Q: The target is a TerB family tellurite resistance protein from Arcobacteraceae, possibly a single domain of it.

Target sequence: MYLNYLEENEKKAFLKLAHMIANSDDEFCDNERIIINSYCNEMGIRDIEFDKNELIDIVAYQFKTDQSRRIVIFELMNIINANGEFKDNERAIIDVLLKEFNIEEKFLNDVKQWSDSMSHLVEQGYKLVISFGTDNDIK

Starting nanobody, numbered sequentially along the chain: QVQLQESGGGLVQPGGSLRLSCAASGSDISREMMGWYRQAPGKQREPVAISKPRGGTGYAEPVKGRFTISRDNAQNKVYLQMNSLKPEDTAVYYCWLLEDDDYKDSWGQGTQVTVSS

The two are predicted to dock like this:
Amino acid sequence: MYLNYLEENEKKAFLKLAHMIANSDDEFCDNERIIINSYCNEMGIRDIEFDKNELIDIVAYQFKTDQSRRIVIFELMNIINANGEFKDNERAIIDVLLKEFNIEEKFLNDVKQWSDSMSHLVEQGYKLVISFGTDNDIK
Amino acid sequence: QVQLQESGGGLVQPGGSLRLSCAASGSDISREMMGWYRQAPGKQREPVAISKPRGGTGYAEPVKGRFTISRDNAQNKVYLQMNSLKPEDTAVYYCWLLEDDDYKDSWGQGTQVTVSS
């Protein structure tokens, strides 16, 4: 959504973080693949292979401004929400980033609430467009 | 031009210790991320430890609790204290600097560390 605000070096660094999140529980699901592909398309860059030896501190250092740091946390929540649960391994990665970025837990909670609200609005949109035999069939 | 010169490598028995030193010139390391990478035979170069310009550190999992990175900004040096060394720590160790302005990496020539009976 906001990834084009990132500098070119930050875009590659973000993609590394996205892969770390997606691979944190040893399962890289189809929903996560779709999201990472959409990130690549938005940023106009090619996908990369996951490097398990990468240090998160080196990747996180690439993000220099409060704006870029907040965008990273915001956008990573999309991958986390694709799993349906905020798993301990994913949370551990986010906690490292919050500390490195000097971002308070409140921001993460606000992003989670925003993400949940967006999911609710999408569901409401489906109810308006896709009838399930409630309003559409009433004669 | 940034130049990095490592010293302190050598042959050591398992359980032993070594201290690597890196002298930097052409840059004031007080503003730069510094670190150590290593490359074992037949493997890719991998990060070992980093020292952030604002005082934090980071370590690869295999070396946590055994290795300690430190810096002396006044002498423009960075160090790696390696304790409880294991045969799998055998590698060429490279001093590394990441320039803040242009994200350019600078590397030392490397120093061999061999952990063998």

A: Every structure and binding effect discussed here is a computed prediction, not a measurement.

Q: What does the nanobody edit Met33→Ser, in CDR1, do?

A: It is expected to hurt badly. Met33 rests against Ile58 and Tyr61 on a target helix, whereas the serine candidate has no reliable predicted binding mode. A small polar side chain probably leaves that hydrophobic patch uncovered.

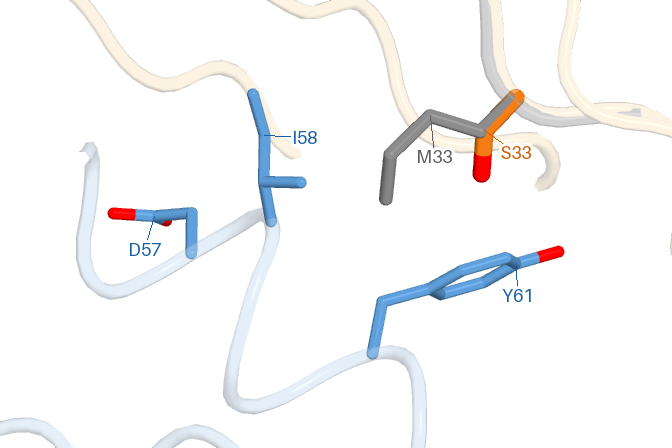
Met33→Ser laid onto the parent's pose near target Asp57, Ile58 and Tyr61, with the old side chain gray, the new one orange and target residues blue. These views use one predicted model apiece and draw its polar contacts as dashes; the text counts only contacts that most of the models share.

Q: What about Glu32→Asn together with Met33→Leu?

A: The pair is expected to help, and this candidate becomes the parent sequence. Leucine keeps methionine's hydrophobic contact with the target's Ile58 and Tyr61, while Asn32, like the glutamate, only grazes Tyr61. The contacts don't explain the gain, and neither edit can be credited alone.

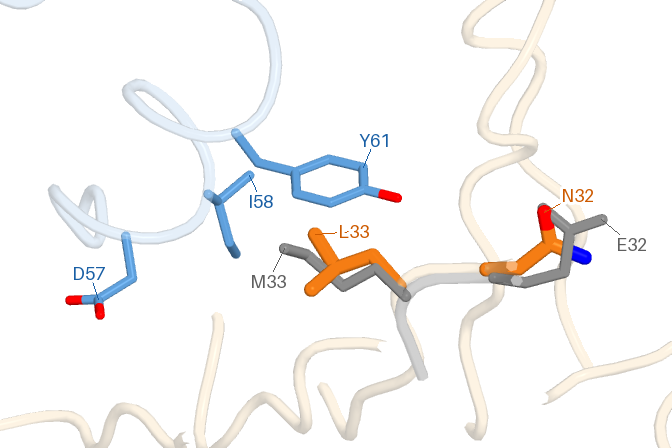
Glu32→Asn and Met33→Leu beside target Asp57, Ile58 and Tyr61.

Q: How does Asp100→Gly, in CDR3, fare?

A: This edit is expected to hurt. The aspartate hydrogen-bonds to the target's Tyr61 and forms a salt bridge with its Lys64, and glycine hardly reaches either. A new hydrogen bond from nanobody Glu46 to target Asn53 apparently cannot compensate.

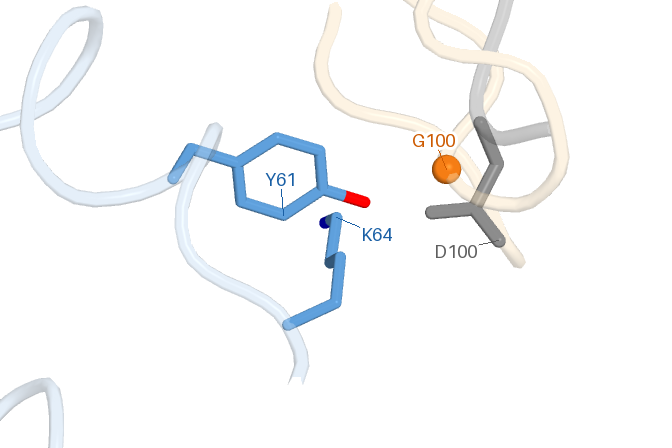
Asp100→Gly near target Tyr61 and Lys64.

Q: And Leu33→Ile?

A: It is expected to hurt severely. Leucine sits on the target's Ile58 and Tyr61, but its isomer yields no dependable pose. Isoleucine branches closer to the backbone, so shape probably matters here as well as hydrophobicity.

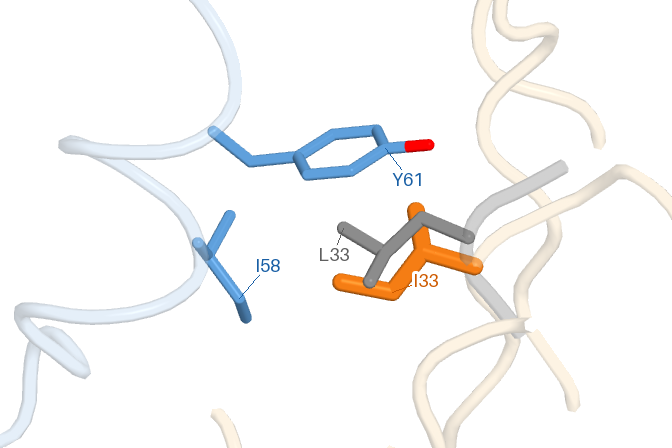
Leu33→Ile by target Ile58 and Tyr61.

Q: What comes of Asp100→Tyr?

A: The candidate is expected to suffer greatly, and its placement becomes uncertain. A bulky neutral ring cannot reproduce aspartate's salt bridge to target Lys64, and it may crowd the spot where aspartate bonds to target Tyr61.

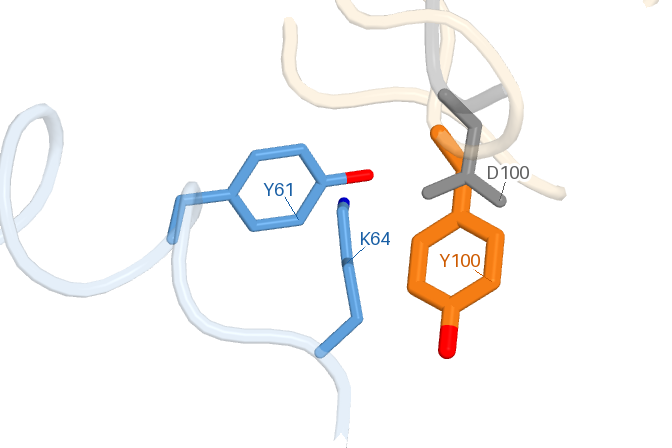
Asp100→Tyr with target Tyr61 and Lys64.

Q: What does Ile50→Tyr do in CDR2?

A: It is expected to make little difference, so the parent sequence stays. Tyrosine keeps isoleucine's contacts with target Asp57 and Ile58, reaches Leu55 and hydrogen-bonds to Asp57. However, nanobody Lys52 loses its hold on Asp57, and nanobody Tyr103 loses its bond to the target's Gln62 backbone. Gains and losses plausibly cancel.

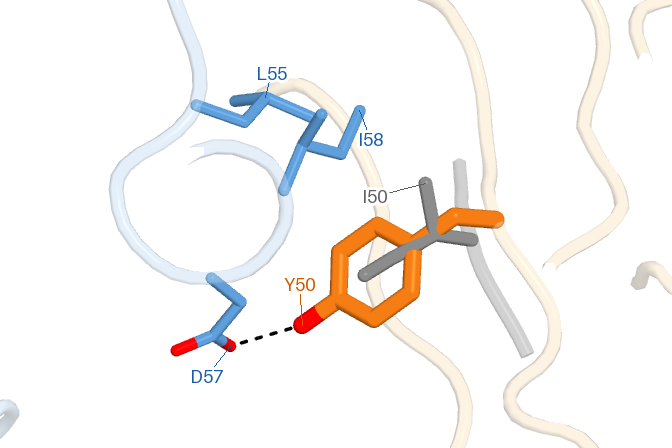
Ile50→Tyr beside target Leu55, Asp57 and Ile58.

Q: And Tyr103→Gln, in CDR3?

A: Binding is expected to stay about level, and the edit is not kept. Tyrosine lies against the target's Asn9, Gln62 and Lys64 and bonds to the Gln62 backbone, while glutamine merely brushes them. The ring's contacts may therefore be worth less than they appear.

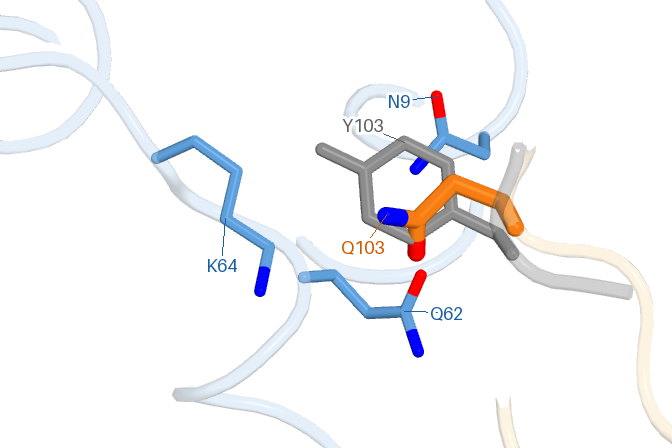
Tyr103→Gln near target Asn9, Gln62 and Lys64.

Q: How about Ile50→Lys?

A: That is expected to hurt a great deal. Isoleucine leans on target Asp57 and Ile58, and with lysine the complex cannot be placed confidently. Despite the acidic neighbor, a charge is probably costly at a site where both isoleucine and tyrosine cover Ile58.

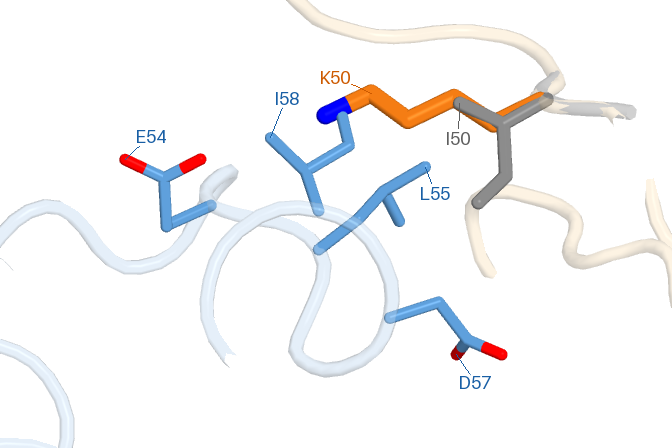
Ile50→Lys laid onto the parent's pose near target Glu54, Leu55, Asp57 and Ile58.

Q: What happens with Tyr103→Asn?

A: The edit is expected to help and joins the parent sequence. Asparagine gives up tyrosine's packing on target Asn9 and Lys64, but keeps the Gln62 contact and backbone bond and adds a hydrogen bond to Lys64. Nanobody Asp100 and Asp102 also gain backbone hydrogen bonds to Lys64 and Asn9, respectively. Being shorter than glutamine, this amide may let the loop settle closer.

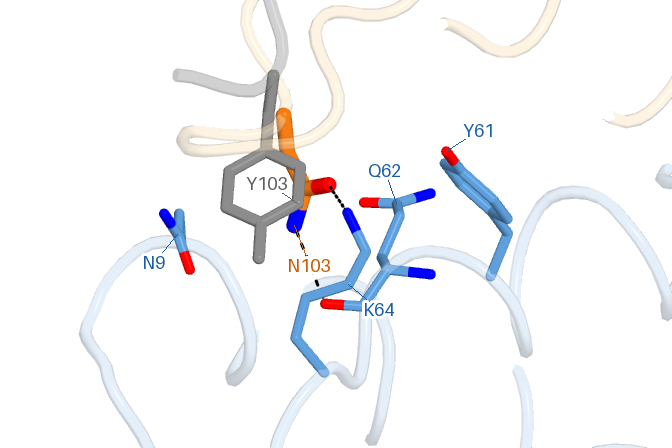
Tyr103→Asn among target Asn9, Tyr61, Gln62 and Lys64.

Q: What about Leu33→Phe with Asn103→Thr?

A: Together they are expected to hurt heavily, leaving no trustworthy pose. Phenylalanine may be too large for leucine's place on target Ile58 and Tyr61, and threonine may miss asparagine's bonds to target Gln62 and Lys64. Either or both could be responsible.

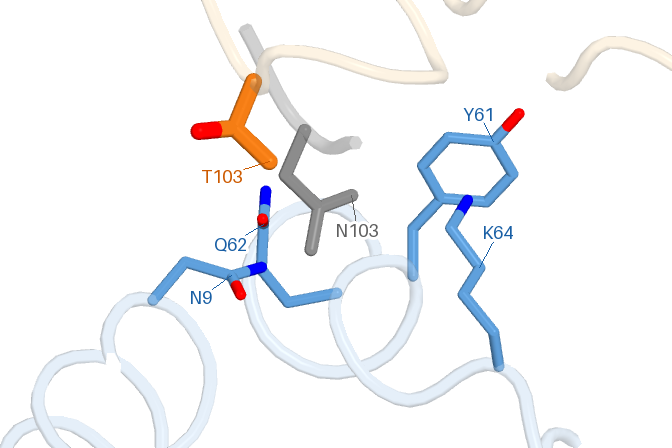
Asn103→Thr near target Asn9, Tyr61, Gln62 and Lys64.

Q: How does Asn32→Trp turn out?

A: It is expected to hurt sharply, although both side chains only skim target Tyr61. Nanobody Ile50 gains contact with target Leu55, but CDR3 loses the hydrogen bonds from Asp100 to Lys64, Asp102 to Asn9 and Asn103 to Gln62. The large ring may disturb the neighboring loop indirectly.

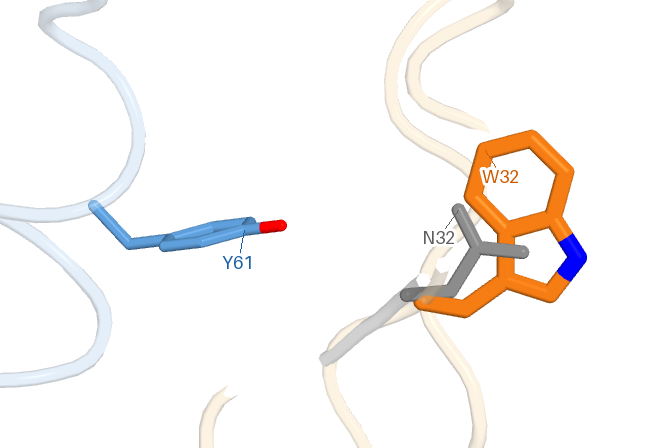
Asn32→Trp next to target Tyr61.

Q: And Leu33→Gln combined with Glu99→Gln?

A: This combination is expected to hurt markedly, and no convincing complex emerges. Leu33 covers target Ile58 and Tyr61, whereas Glu99, in CDR3, has no lasting contact with the target. A polar amide on that hydrophobic patch is the likelier culprit, though the edits are not separated.

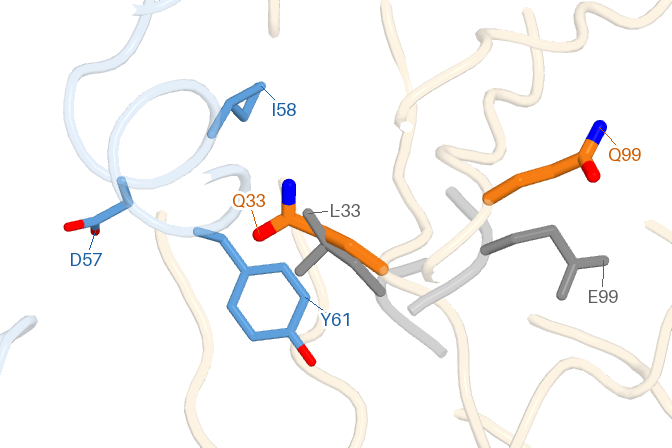
Leu33→Gln and Glu99→Gln, with target Asp57, Ile58 and Tyr61.

Q: What does Gly58→Asp do in the nanobody's CDR2?

A: It is expected to be roughly neutral and is not carried forward. Glycine scarcely meets target Asp57, while aspartate presses against it, bringing like charges together. The added contact may offset the repulsion.

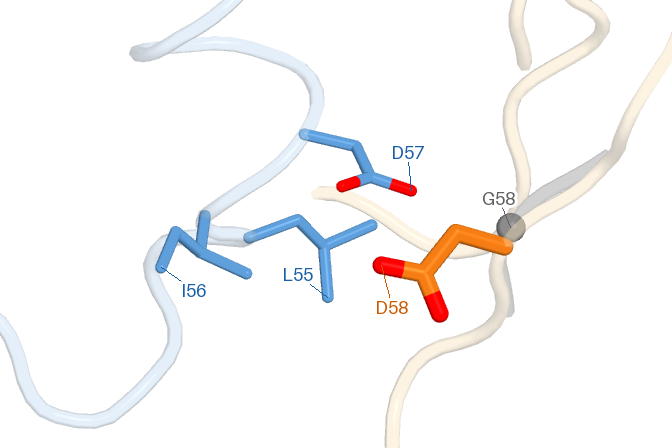
Nanobody Gly58→Asp near target Leu55, Ile56 and Asp57.

Q: What about Leu33→Lys?

A: This is expected to hurt badly. Leucine's fit on target Ile58 and Tyr61 gives way to an unreliable pose. Lysine is long and flexible like the original methionine, but its charged tip probably suits this hydrophobic surface poorly.

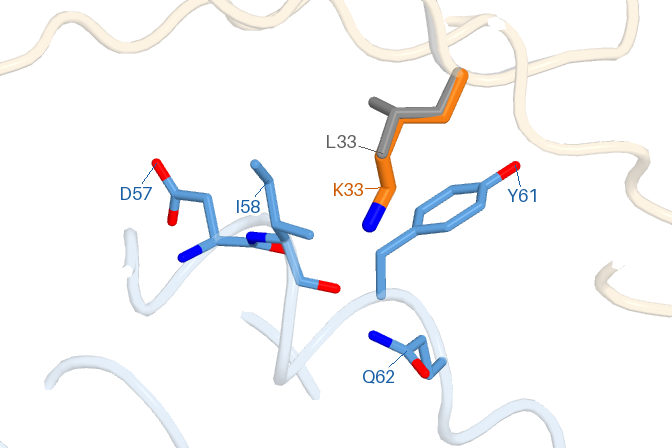
Leu33→Lys laid onto the parent's pose near target Asp57, Ile58, Tyr61 and Gln62.

Q: How does Leu98→Met fare in CDR3?

A: It is expected to help, giving a new parent sequence. Both residues lie against target Tyr61 and Gln62, but now nanobody Leu33 makes a backbone hydrogen bond to Tyr61, and Asp100 also nestles against that residue. Unbranched methionine may let the loops close more snugly around the ring.

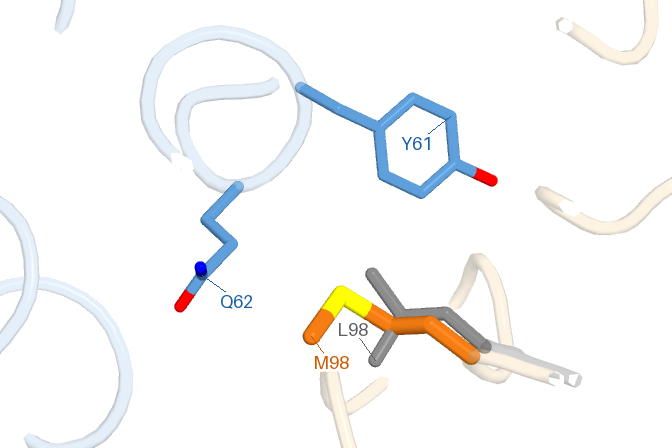
Leu98→Met against target Tyr61 and Gln62.

Q: And Lys52→Gly, in CDR2?

A: The edit is expected to hurt greatly. Lysine lies along target Asp57 and forms salt bridges with it and target Glu100, whereas glycine makes no steady contact. Nanobody Arg31 gains a backbone bond to target Tyr61, but Asp100 stops packing there. Losing the charge pairing is the likely cause.

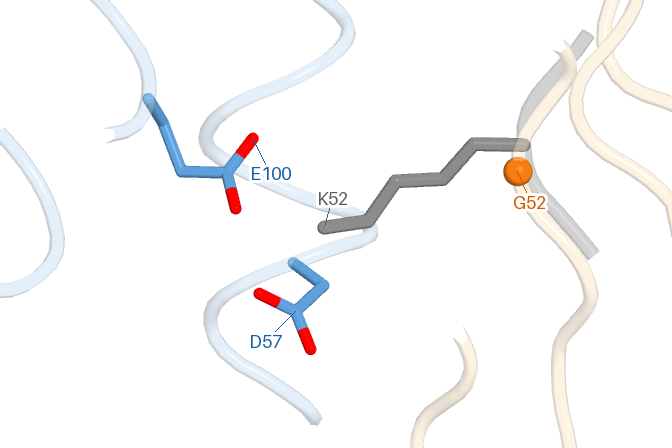
Lys52→Gly near target Asp57 and Glu100.

Q: What comes of Lys52→Arg with Met98→Leu?

A: The pair is expected to hurt. Arginine keeps the salt bridges to target Asp57 and Glu100 without lysine's packing, and Leu98 still meets Tyr61 and Gln62. Nanobody Asn103 gains contact with target Asn9, but Leu33 slips off Ile58, and the Tyr61 contacts that arrived with Met98 disappear. Undoing the methionine edit could explain this, so arginine's own effect is unclear.

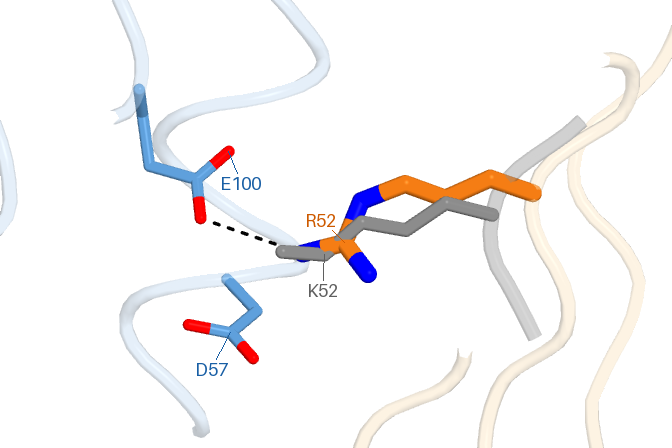
Lys52→Arg beside target Asp57 and Glu100.

Q: And Lys52→Phe with Pro53→Asp, both in CDR2?

A: They are expected to hurt severely. Phenylalanine touches target Asp57 and Tyr61 but forfeits lysine's salt bridges, while aspartate keeps proline's contact with Tyr61 and adds a hydrogen bond. CDR3 gains polar links to target Lys64 and Asn9, yet nanobody Leu33 loses its bond to Tyr61, Tyr37 leaves Ile58 and Ile50 leaves Asp57. The lost positive charge may matter, as may the loss of proline's rigidity.

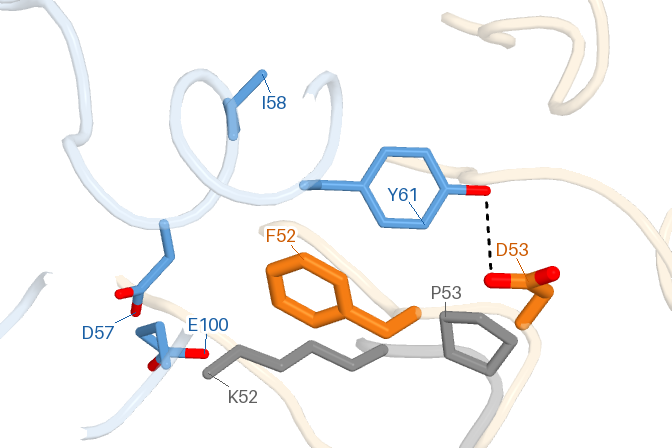
Lys52→Phe and Pro53→Asp with target Asp57, Ile58, Tyr61 and Glu100.

Q: Which candidate is best overall?

A: The one carrying Glu32→Asn, Met33→Leu, Tyr103→Asn and Leu98→Met. It is expected to bind far better than the starting nanobody, and its interface is predicted with confidence.

Final sequence: QVQLQESGGGLVQPGGSLRLSCAASGSDISRNLMGWYRQAPGKQREPVAISKPRGGTGYAEPVKGRFTISRDNAQNKVYLQMNSLKPEDTAVYYCWLMEDDDNKDSWGQGTQVTVSS

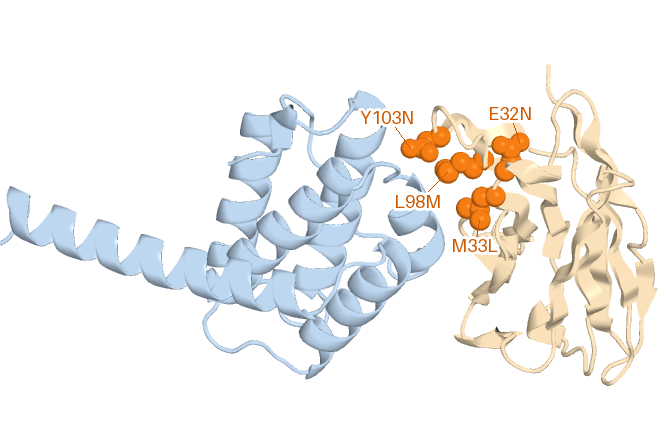
The whole final complex, with the target pale blue, the nanobody pale orange and side chains that differ from the start as orange spheres.

Q: What does this target want from a binder?

A: The predictions favor a close hydrophobic fit over the target's helical Ile58 and Tyr61. Nanobody Leu33 spans both, with Tyr37, Ile50 and Trp96 on Ile58 and Pro53 and Met98 on Tyr61. Position 33 suits leucine or methionine, position 98 prefers methionine to leucine, and position 50 accepts isoleucine or tyrosine. Framework residues Glu46 and Pro47 extend the interface to the target loop around Asn53 and Leu55.

Around that core, the predictions favor well-placed polar groups: lysine at nanobody position 52 for the target's Asp57 and Glu100, aspartate at 100 for its Tyr61 and Lys64, and a short amide at 103 for its Gln62 and Lys64. They argue against serine or isoleucine at 33, lysine at 33 or 50, tryptophan at 32, and removing the charged side chains at 52 or 100.